# Minibinder design review: a Deltaproteobacteria capsid protein

The target is a capsid protein from a Deltaproteobacteria bacterium.

Target sequence: MSSKKSGRVGRPRPSRRRTPKRRRFRQYHIIIPTHYNDGTPVEADVLRVTDAEIVGICKGYTRIRGEGEWVTSPVEGNRNFWIDVPDTKATATFFRVYKLILKVRFKQEEIYMTSRPVSYVPTFRFD

Starting binder sequence: ELLVLKFFDDGTFELVIKDEDGSKASKITFSIDDAGLLIDELDKEIDEDEEDDALKFAKEQLKELLEKMKEQ

Modelled complex:
Amino acid sequence: MSSKKSGRVGRPRPSRRRTPKRRRFRQYHIIIPTHYNDGTPVEADVLRVTDAEIVGICKGYTRIRGEGEWVTSPVEGNRNFWIDVPDTKATATFFRVYKLILKVRFKQEEIYMTSRPVSYVPTFRFD
Amino acid sequence: ELLVLKFFDDGTFELVIKDEDGSKASKITFSIDDAGLLIDELDKEIDEDEEDDALKFAKEQLKELLEKMKEQ
């Protein structure tokens, strides 16, 4: 009498995976200047090392986007990075220290670094 | 989810994330010659916000490294 609705035939109980606990992520936005305050260009090797460090911070969860310009940038623009990392106290402390390292490296009184929590849109539904 | 924050005498600062499948590390360069300036910046950050014991630990580790390097 009540016939089968479509789509449920052969529905195995998925025992395959426990749903892993979702890590919360935080996206850091860092703007790296390409010139020192006196207008001297930052050495290419310094910029390359900084790019490599930021790429290495990404644990495979992020895409690095290096485009944009700080409003007060005087020349060639700035390098923008958006970095998604686990949102933990340890990563927050790491970025606080990294910001200070960048201030010293680039001879800046401030390095633009902001962060916000991020949520990823789910890609799968079962059931 | 476990992080190790550590300064090394070869001029690196590491972020290590460990999860159940292993560990991942990010290696950050800093100049030992700039360690004094970095300590000054750490002091300013700690004075503004003393709740972060990890920041205080990072500063003390860097000071000890600097003292050791100056003796060599």

All structures and effects on binding described here come from computer prediction, not from laboratory measurement.

## 1. E45->F

Binder E45, in the first helix, forms a salt bridge with target R96 and packs against target L100. With E45->F, computed binding goes down sharply, and no reliable pose emerges. Phenylalanine is bulkier and cannot pair with arginine's charge, which probably explains the loss.

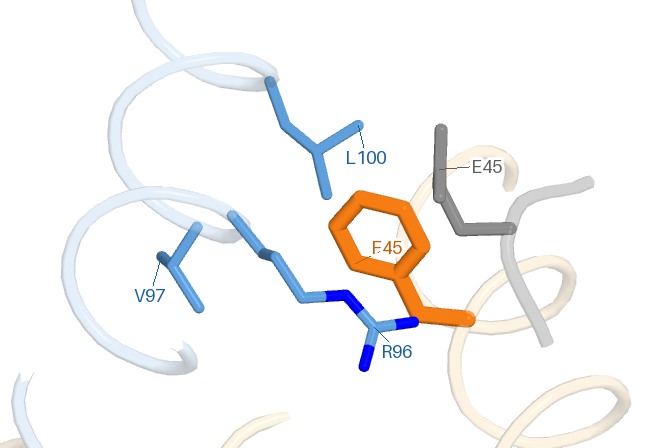
E45->F beside target R96, V97 and L100, with the old side chain gray, the new one orange and target residues blue. Here and below, any dashes link polar atoms that lie close in one sampled model; the discussion ignores those that don't recur across predictions.

## 2. E45->D

E45->D shortens the acid that touches target R96 and L100. This candidate comes out behind in the prediction. Aspartate keeps both contacts, but the pose shifts and binder D49 and D52 lose their salt bridges to R96. Glutamate's reach may let the neighboring acids share that arginine.

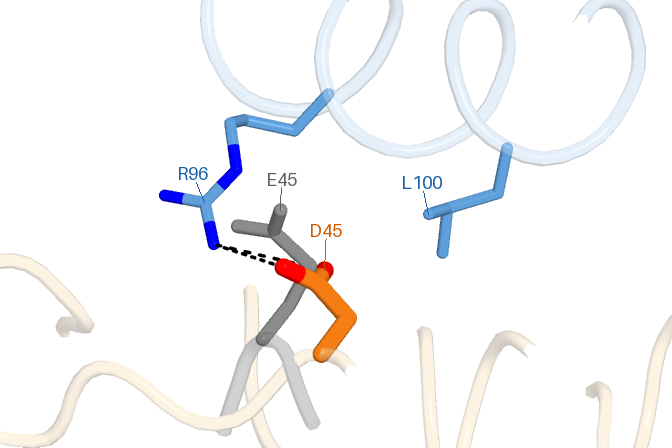
E45->D with target R96 and L100.

## 3. I17->L

Binder I17, on the second strand, has no consistent target contact. With I17->L the modelled interface improves, and this candidate becomes the parent sequence. Leucine packs against target A90, T91 and F94, while binder L15 gains target V97. Branching farther from the backbone apparently lets the side chain reach this largely nonpolar helical surface.

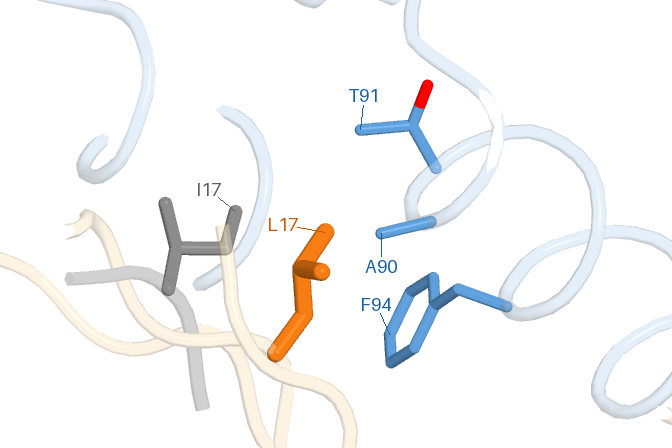
I17->L near target A90, T91 and F94, with the old binder overlaid on the new pose.

## 4. E45->D

E45->D is now tested in the binder carrying L17, where E45 still touches target R96 and L100. Computed binding goes down. Aspartate retains both partners, yet binder D49 again loses its salt bridge to R96, suggesting that length matters here as well as charge.

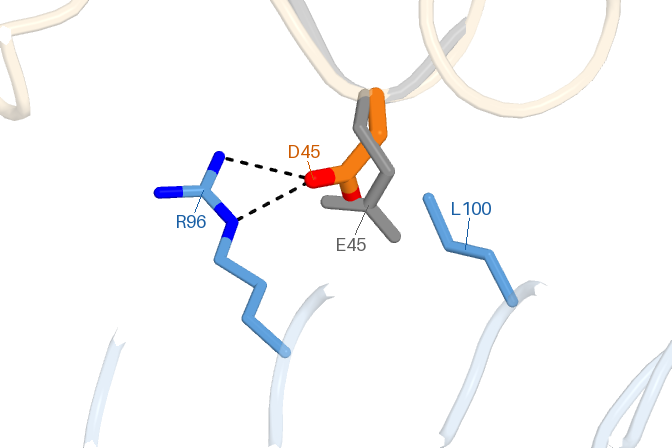
E45->D beside target R96 and L100.

## 5. K6->Q

K6->Q removes a positive charge from the binder's first strand, at a residue with no lasting target contact. The prediction is essentially unchanged, so the parent sequence stays. Glutamine also finds no partner, consistent with a position outside the interface.

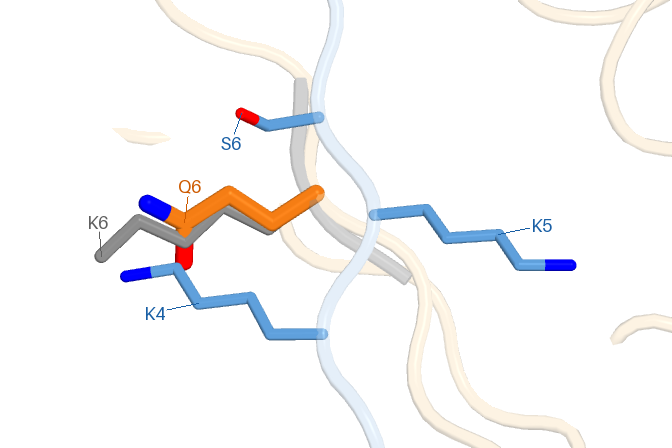
K6->Q with target K4, K5 and S6, the old binder overlaid on the new pose.

## 6. D34->R

Binder D34, in the first helix, rests against target V104, and D34->R reverses its charge. The modelled interface deteriorates. Arginine still touches V104, but a hydrogen bond from binder T29 to target E53 disappears. Repulsion from nearby target K107 is a possible cause, though the contacts do not establish it.

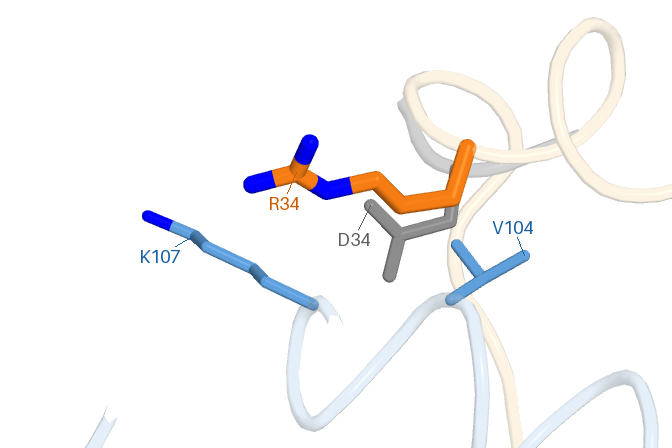
D34->R with target V104 and K107.

## 7. S26->D and F30->Y

Both substitutions lie on the binder's third strand, where S26 packs against target I57 and F30 against target I101. The candidate comes out far behind in the prediction. D26 only grazes target K59, while Y30 sits against target E53, I57, F94 and Y98. Binder L15 and L17 lose target V97 and T91, respectively. Added polarity may unsettle the hydrophobic packing, but neither substitution can be blamed alone.

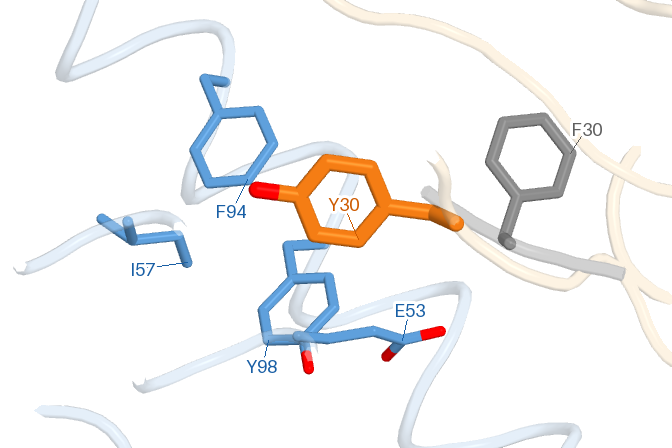
F30->Y near target E53, I57, F94 and Y98, with the old binder overlaid on the new pose.

## 8. D52->Q

D52->Q neutralizes a binder loop residue that forms a salt bridge with target R96. Computed binding holds about level, and the substitution is not kept. Glutamine makes no stable target contact, so this bridge looks dispensable, perhaps because binder E45 and D49 already engage the arginine.

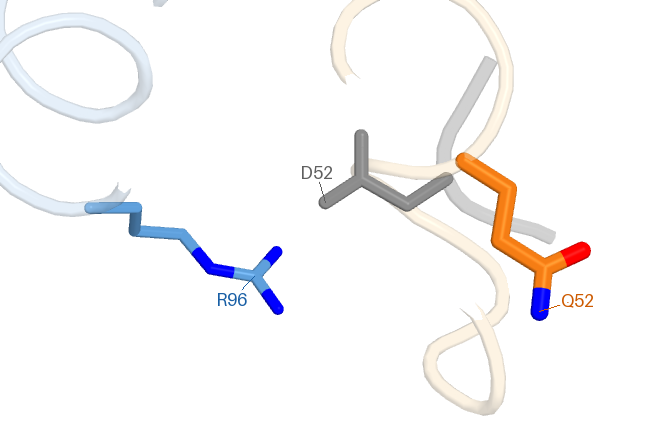
D52->Q beside target R96.

## 9. F30->L

F30->L replaces the binder ring lying against target I101 with a smaller aliphatic group. The result is a decline in computed binding. Leucine hardly reaches I101, and binder L3, S26 and I28 lose contacts with target T93, I57 and F94, respectively. The ring's bulk probably helps seat the sheet.

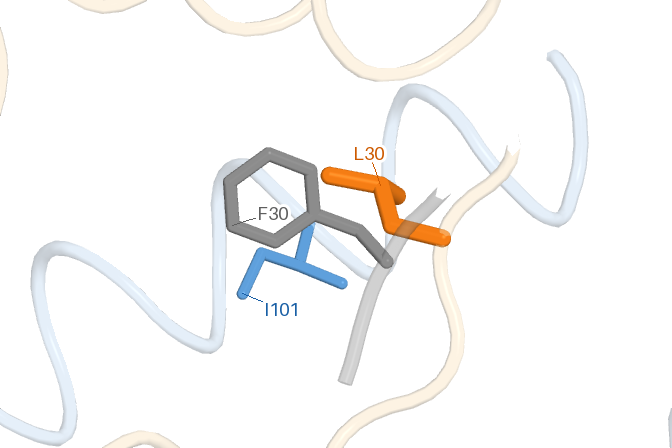
F30->L beside target I101.

## 10. E45->W

E45->W puts the largest aromatic side chain in place of the binder glutamate that contacts target R96 and L100. The modelled interface deteriorates severely, leaving no dependable pose. As with phenylalanine, hydrophobic bulk seems a poor exchange for a flexible acid.

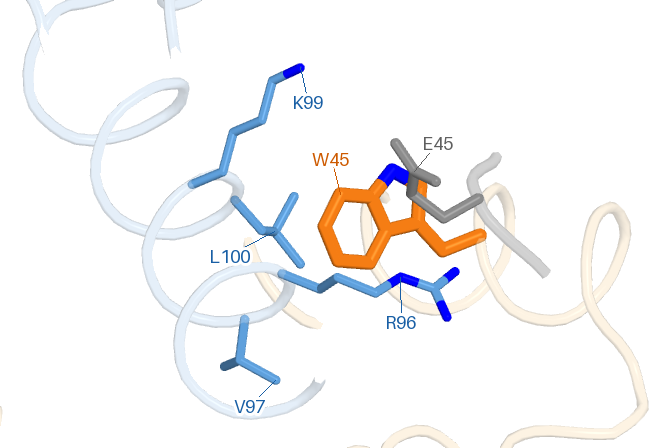
E45->W with target R96, V97, K99 and L100.

## 11. D19->F and D52->S

Two binder loop acids change together: D19, which brushes target G60 in this parent sequence, and D52, which pairs with target R96. In the prediction, the candidate falls behind. F19 packs against target G60, Y61 and P86, and S52 hydrogen-bonds to R96, but binder T29 loses its hydrogen bonds to target E53, including the backbone one. The new packing may pull the third strand away, although the two effects are not separated.

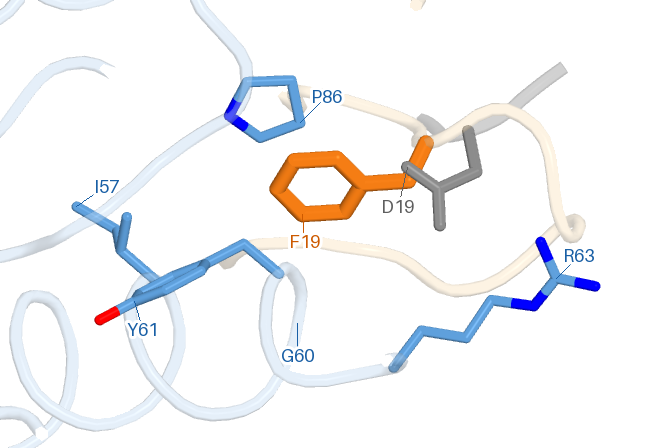
D19->F with target I57, G60, Y61, R63 and P86.

## 12. L15->E

Binder L15, on the second strand, packs against target F94 and V97. After L15->E, computed binding goes down steeply and the complex cannot be placed with confidence. The likely cost is burying a charge against nonpolar side chains.

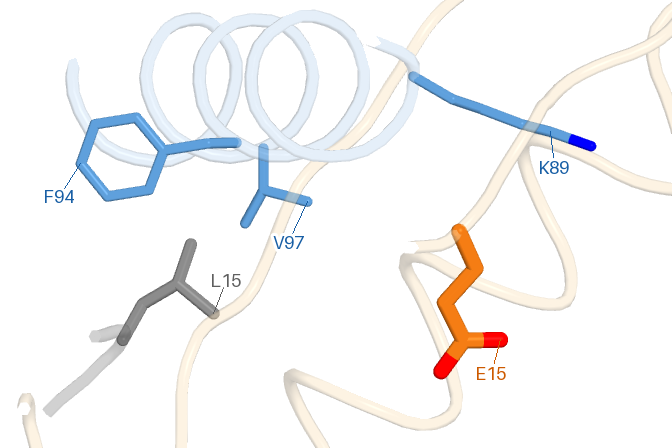
L15->E with target K89, F94 and V97, the variant overlaid on the earlier design's pose.

## 13. L15->V and K24->L

L15->V shrinks the binder residue covering target F94 and V97, while K24->L alters a binder loop residue lying on target G60. Together they come out behind in the prediction. V15 keeps F94 but loses V97, and L24 scarcely meets G60. Shorter reach at either position could be responsible.

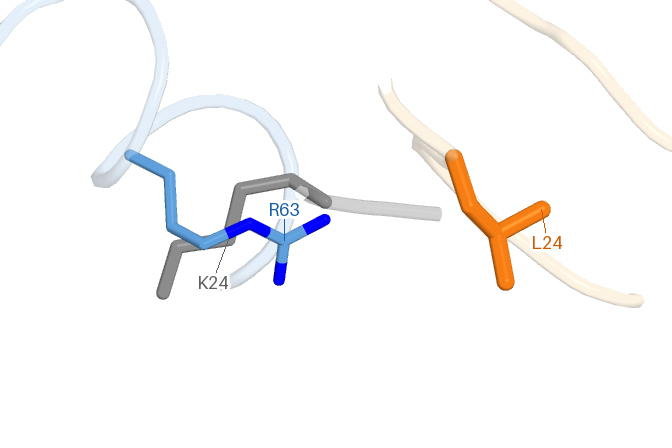
K24->L near target R63, with the old binder overlaid on the new pose.

## 14. A54->G

A54->G removes a methyl group that packs against target T93 from the binder's second helix. Computed binding goes up, making this the new parent sequence. Glycine has only a marginal contact with T93. Relief of crowding is conceivable, but the contacts do not explain the gain.

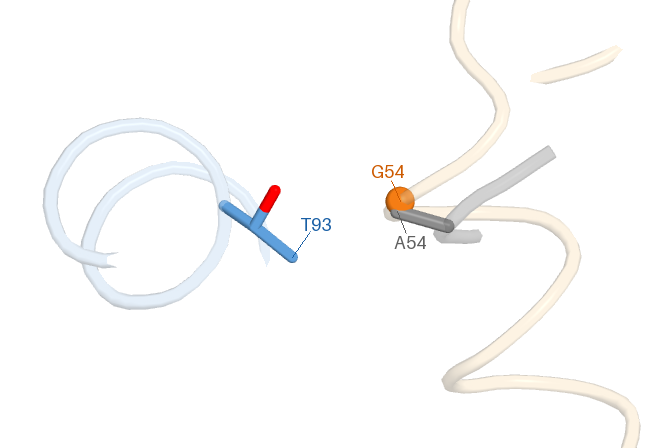
A54->G beside target T93.

## 15. E1->K and L55->F

Binder E1 hydrogen-bonds to target Y61 and T88, and binder L55, in the second helix, packs against target R96. With E1->K and L55->F, the modelled interface deteriorates greatly. K1 has no regular partner, while F55 spreads over target T93, R96 and V97. The pose shifts, and binder L3, L15 and L17 each lose hydrophobic packing. Lost hydrogen bonds, a wedging ring or both may be the cause.

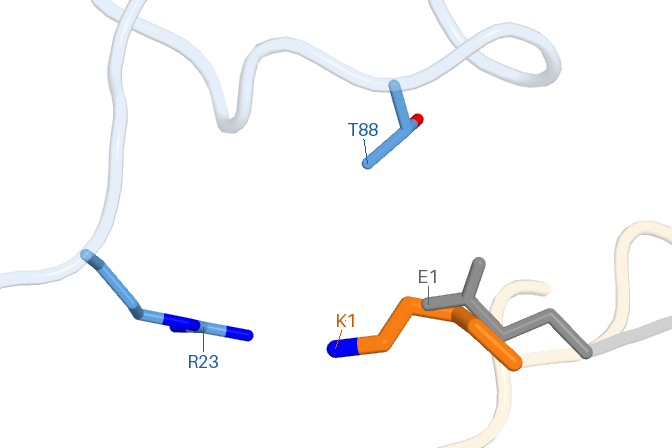
E1->K with target R23 and T88, the old binder overlaid on the new pose.

## 16. L15->F

L15->F enlarges the binder side chain lying on target F94 and V97. The candidate comes out roughly even in the prediction, and leucine stays. Phenylalanine keeps both contacts, so the site appears to tolerate a larger hydrophobic group without rewarding it.

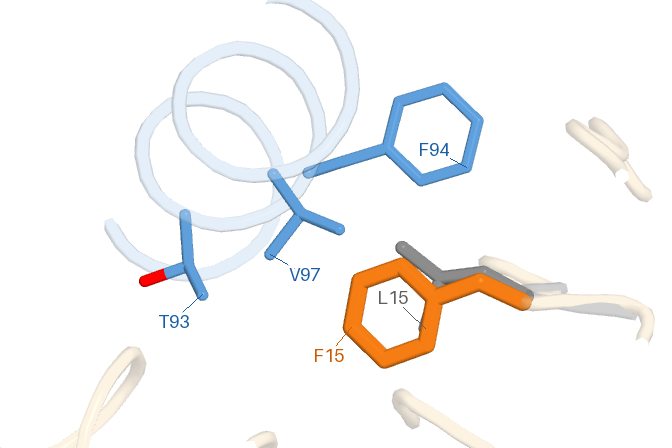
L15->F with target T93, F94 and V97.

## 17. S26->G and I28->V

These substitutions trim the binder's third strand, where S26 touches target I57 and F94, and I28 touches target E53, F94, Y98 and I101. The pair comes out ahead in the prediction and is carried forward. G26 only skims I57, and V28 keeps its partners except I101. Binder L17 and A25 both gain target Y61. Smaller side chains may let the sheet settle closer, though the credit cannot be divided.

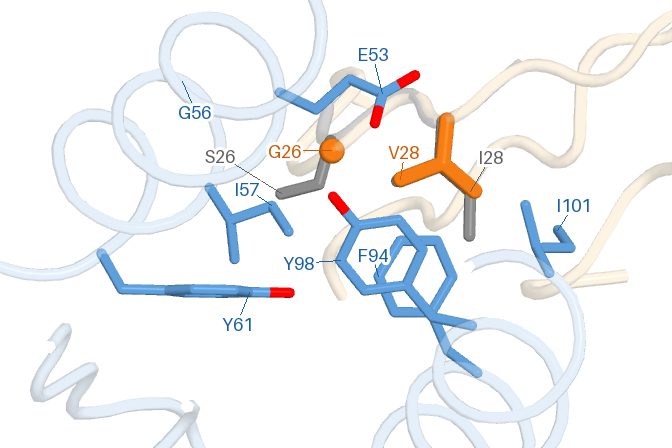
I28->V and S26->G with target E53, G56, I57, Y61, F94, Y98 and I101.

## 18. L15->F

L15->F is tested in the parent sequence carrying G26 and V28, where binder L15 still contacts target F94 and V97. Computed binding shows no appreciable change, and leucine is retained. The ring occupies the same patch and binder L3 again gains target A90, suggesting that leucine already covers the site adequately.

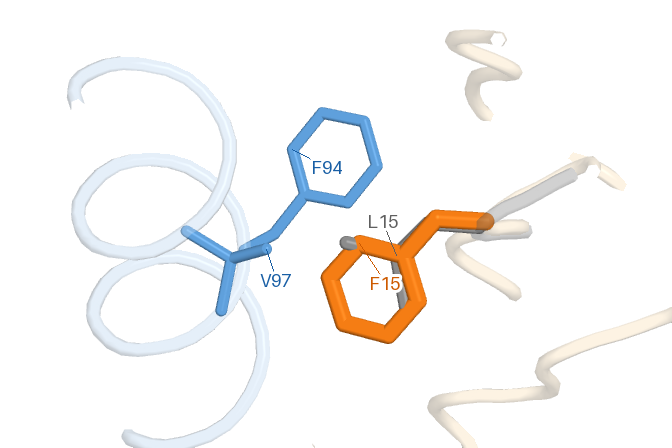
L15->F beside target F94 and V97.

## What this target wants from a binder

The best design is candidate 17, which carries I17->L, S26->G, I28->V and A54->G. It comes out far ahead of the start in the prediction, with a confidently modelled interface.

Final binder sequence: ELLVLKFFDDGTFELVLKDEDGSKAGKVTFSIDDAGLLIDELDKEIDEDEEDDGLKFAKEQLKELLEKMKEQ

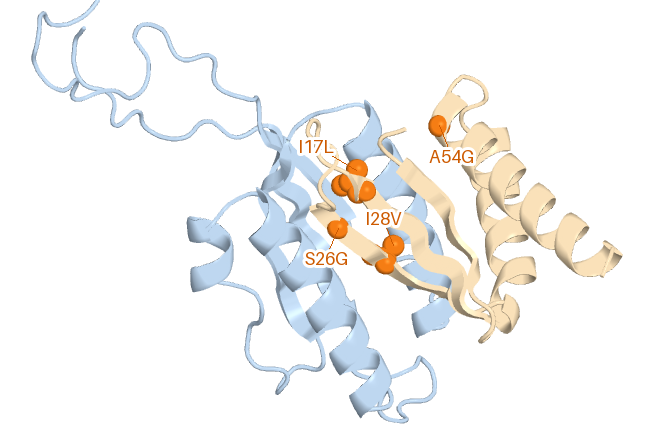
The final complex, with the target pale blue, the binder pale orange and side chains that differ from the start as orange spheres.

The predictions favor hydrophobic coverage of the target helix running from A90 to V104. Binder position 17 does better with leucine than isoleucine, reaching target A90, T91, F94 and, in the final design, Y61. Position 15 takes leucine or phenylalanine against target F94 and V97, and position 30 prefers phenylalanine to leucine against target I101. Binder L37, L38 and L42, never varied, cover target L100, I101 and V104.

Small residues are favored at binder position 54 and, as a pair, at 26 and 28. On that same third strand, binder T29 makes backbone hydrogen bonds to target E53 and R105.

Acids meet the target's positive charges: binder D19 pairs with target R23, binder E41 with target K103, and binder E45, D49 and D52 with target R96. Glutamate at 45 beats every alternative tried, whereas the charge at 52 appears optional.

The predictions argue against aromatics or a shorter acid at binder position 45, a buried acid at 15, and arginine at 34. They also disfavor new aromatic contacts that come at the expense of existing ones: the candidates containing F19, Y30 or F55, each alongside a second substitution, all lose packing or hydrogen bonds elsewhere and fall behind in computed binding.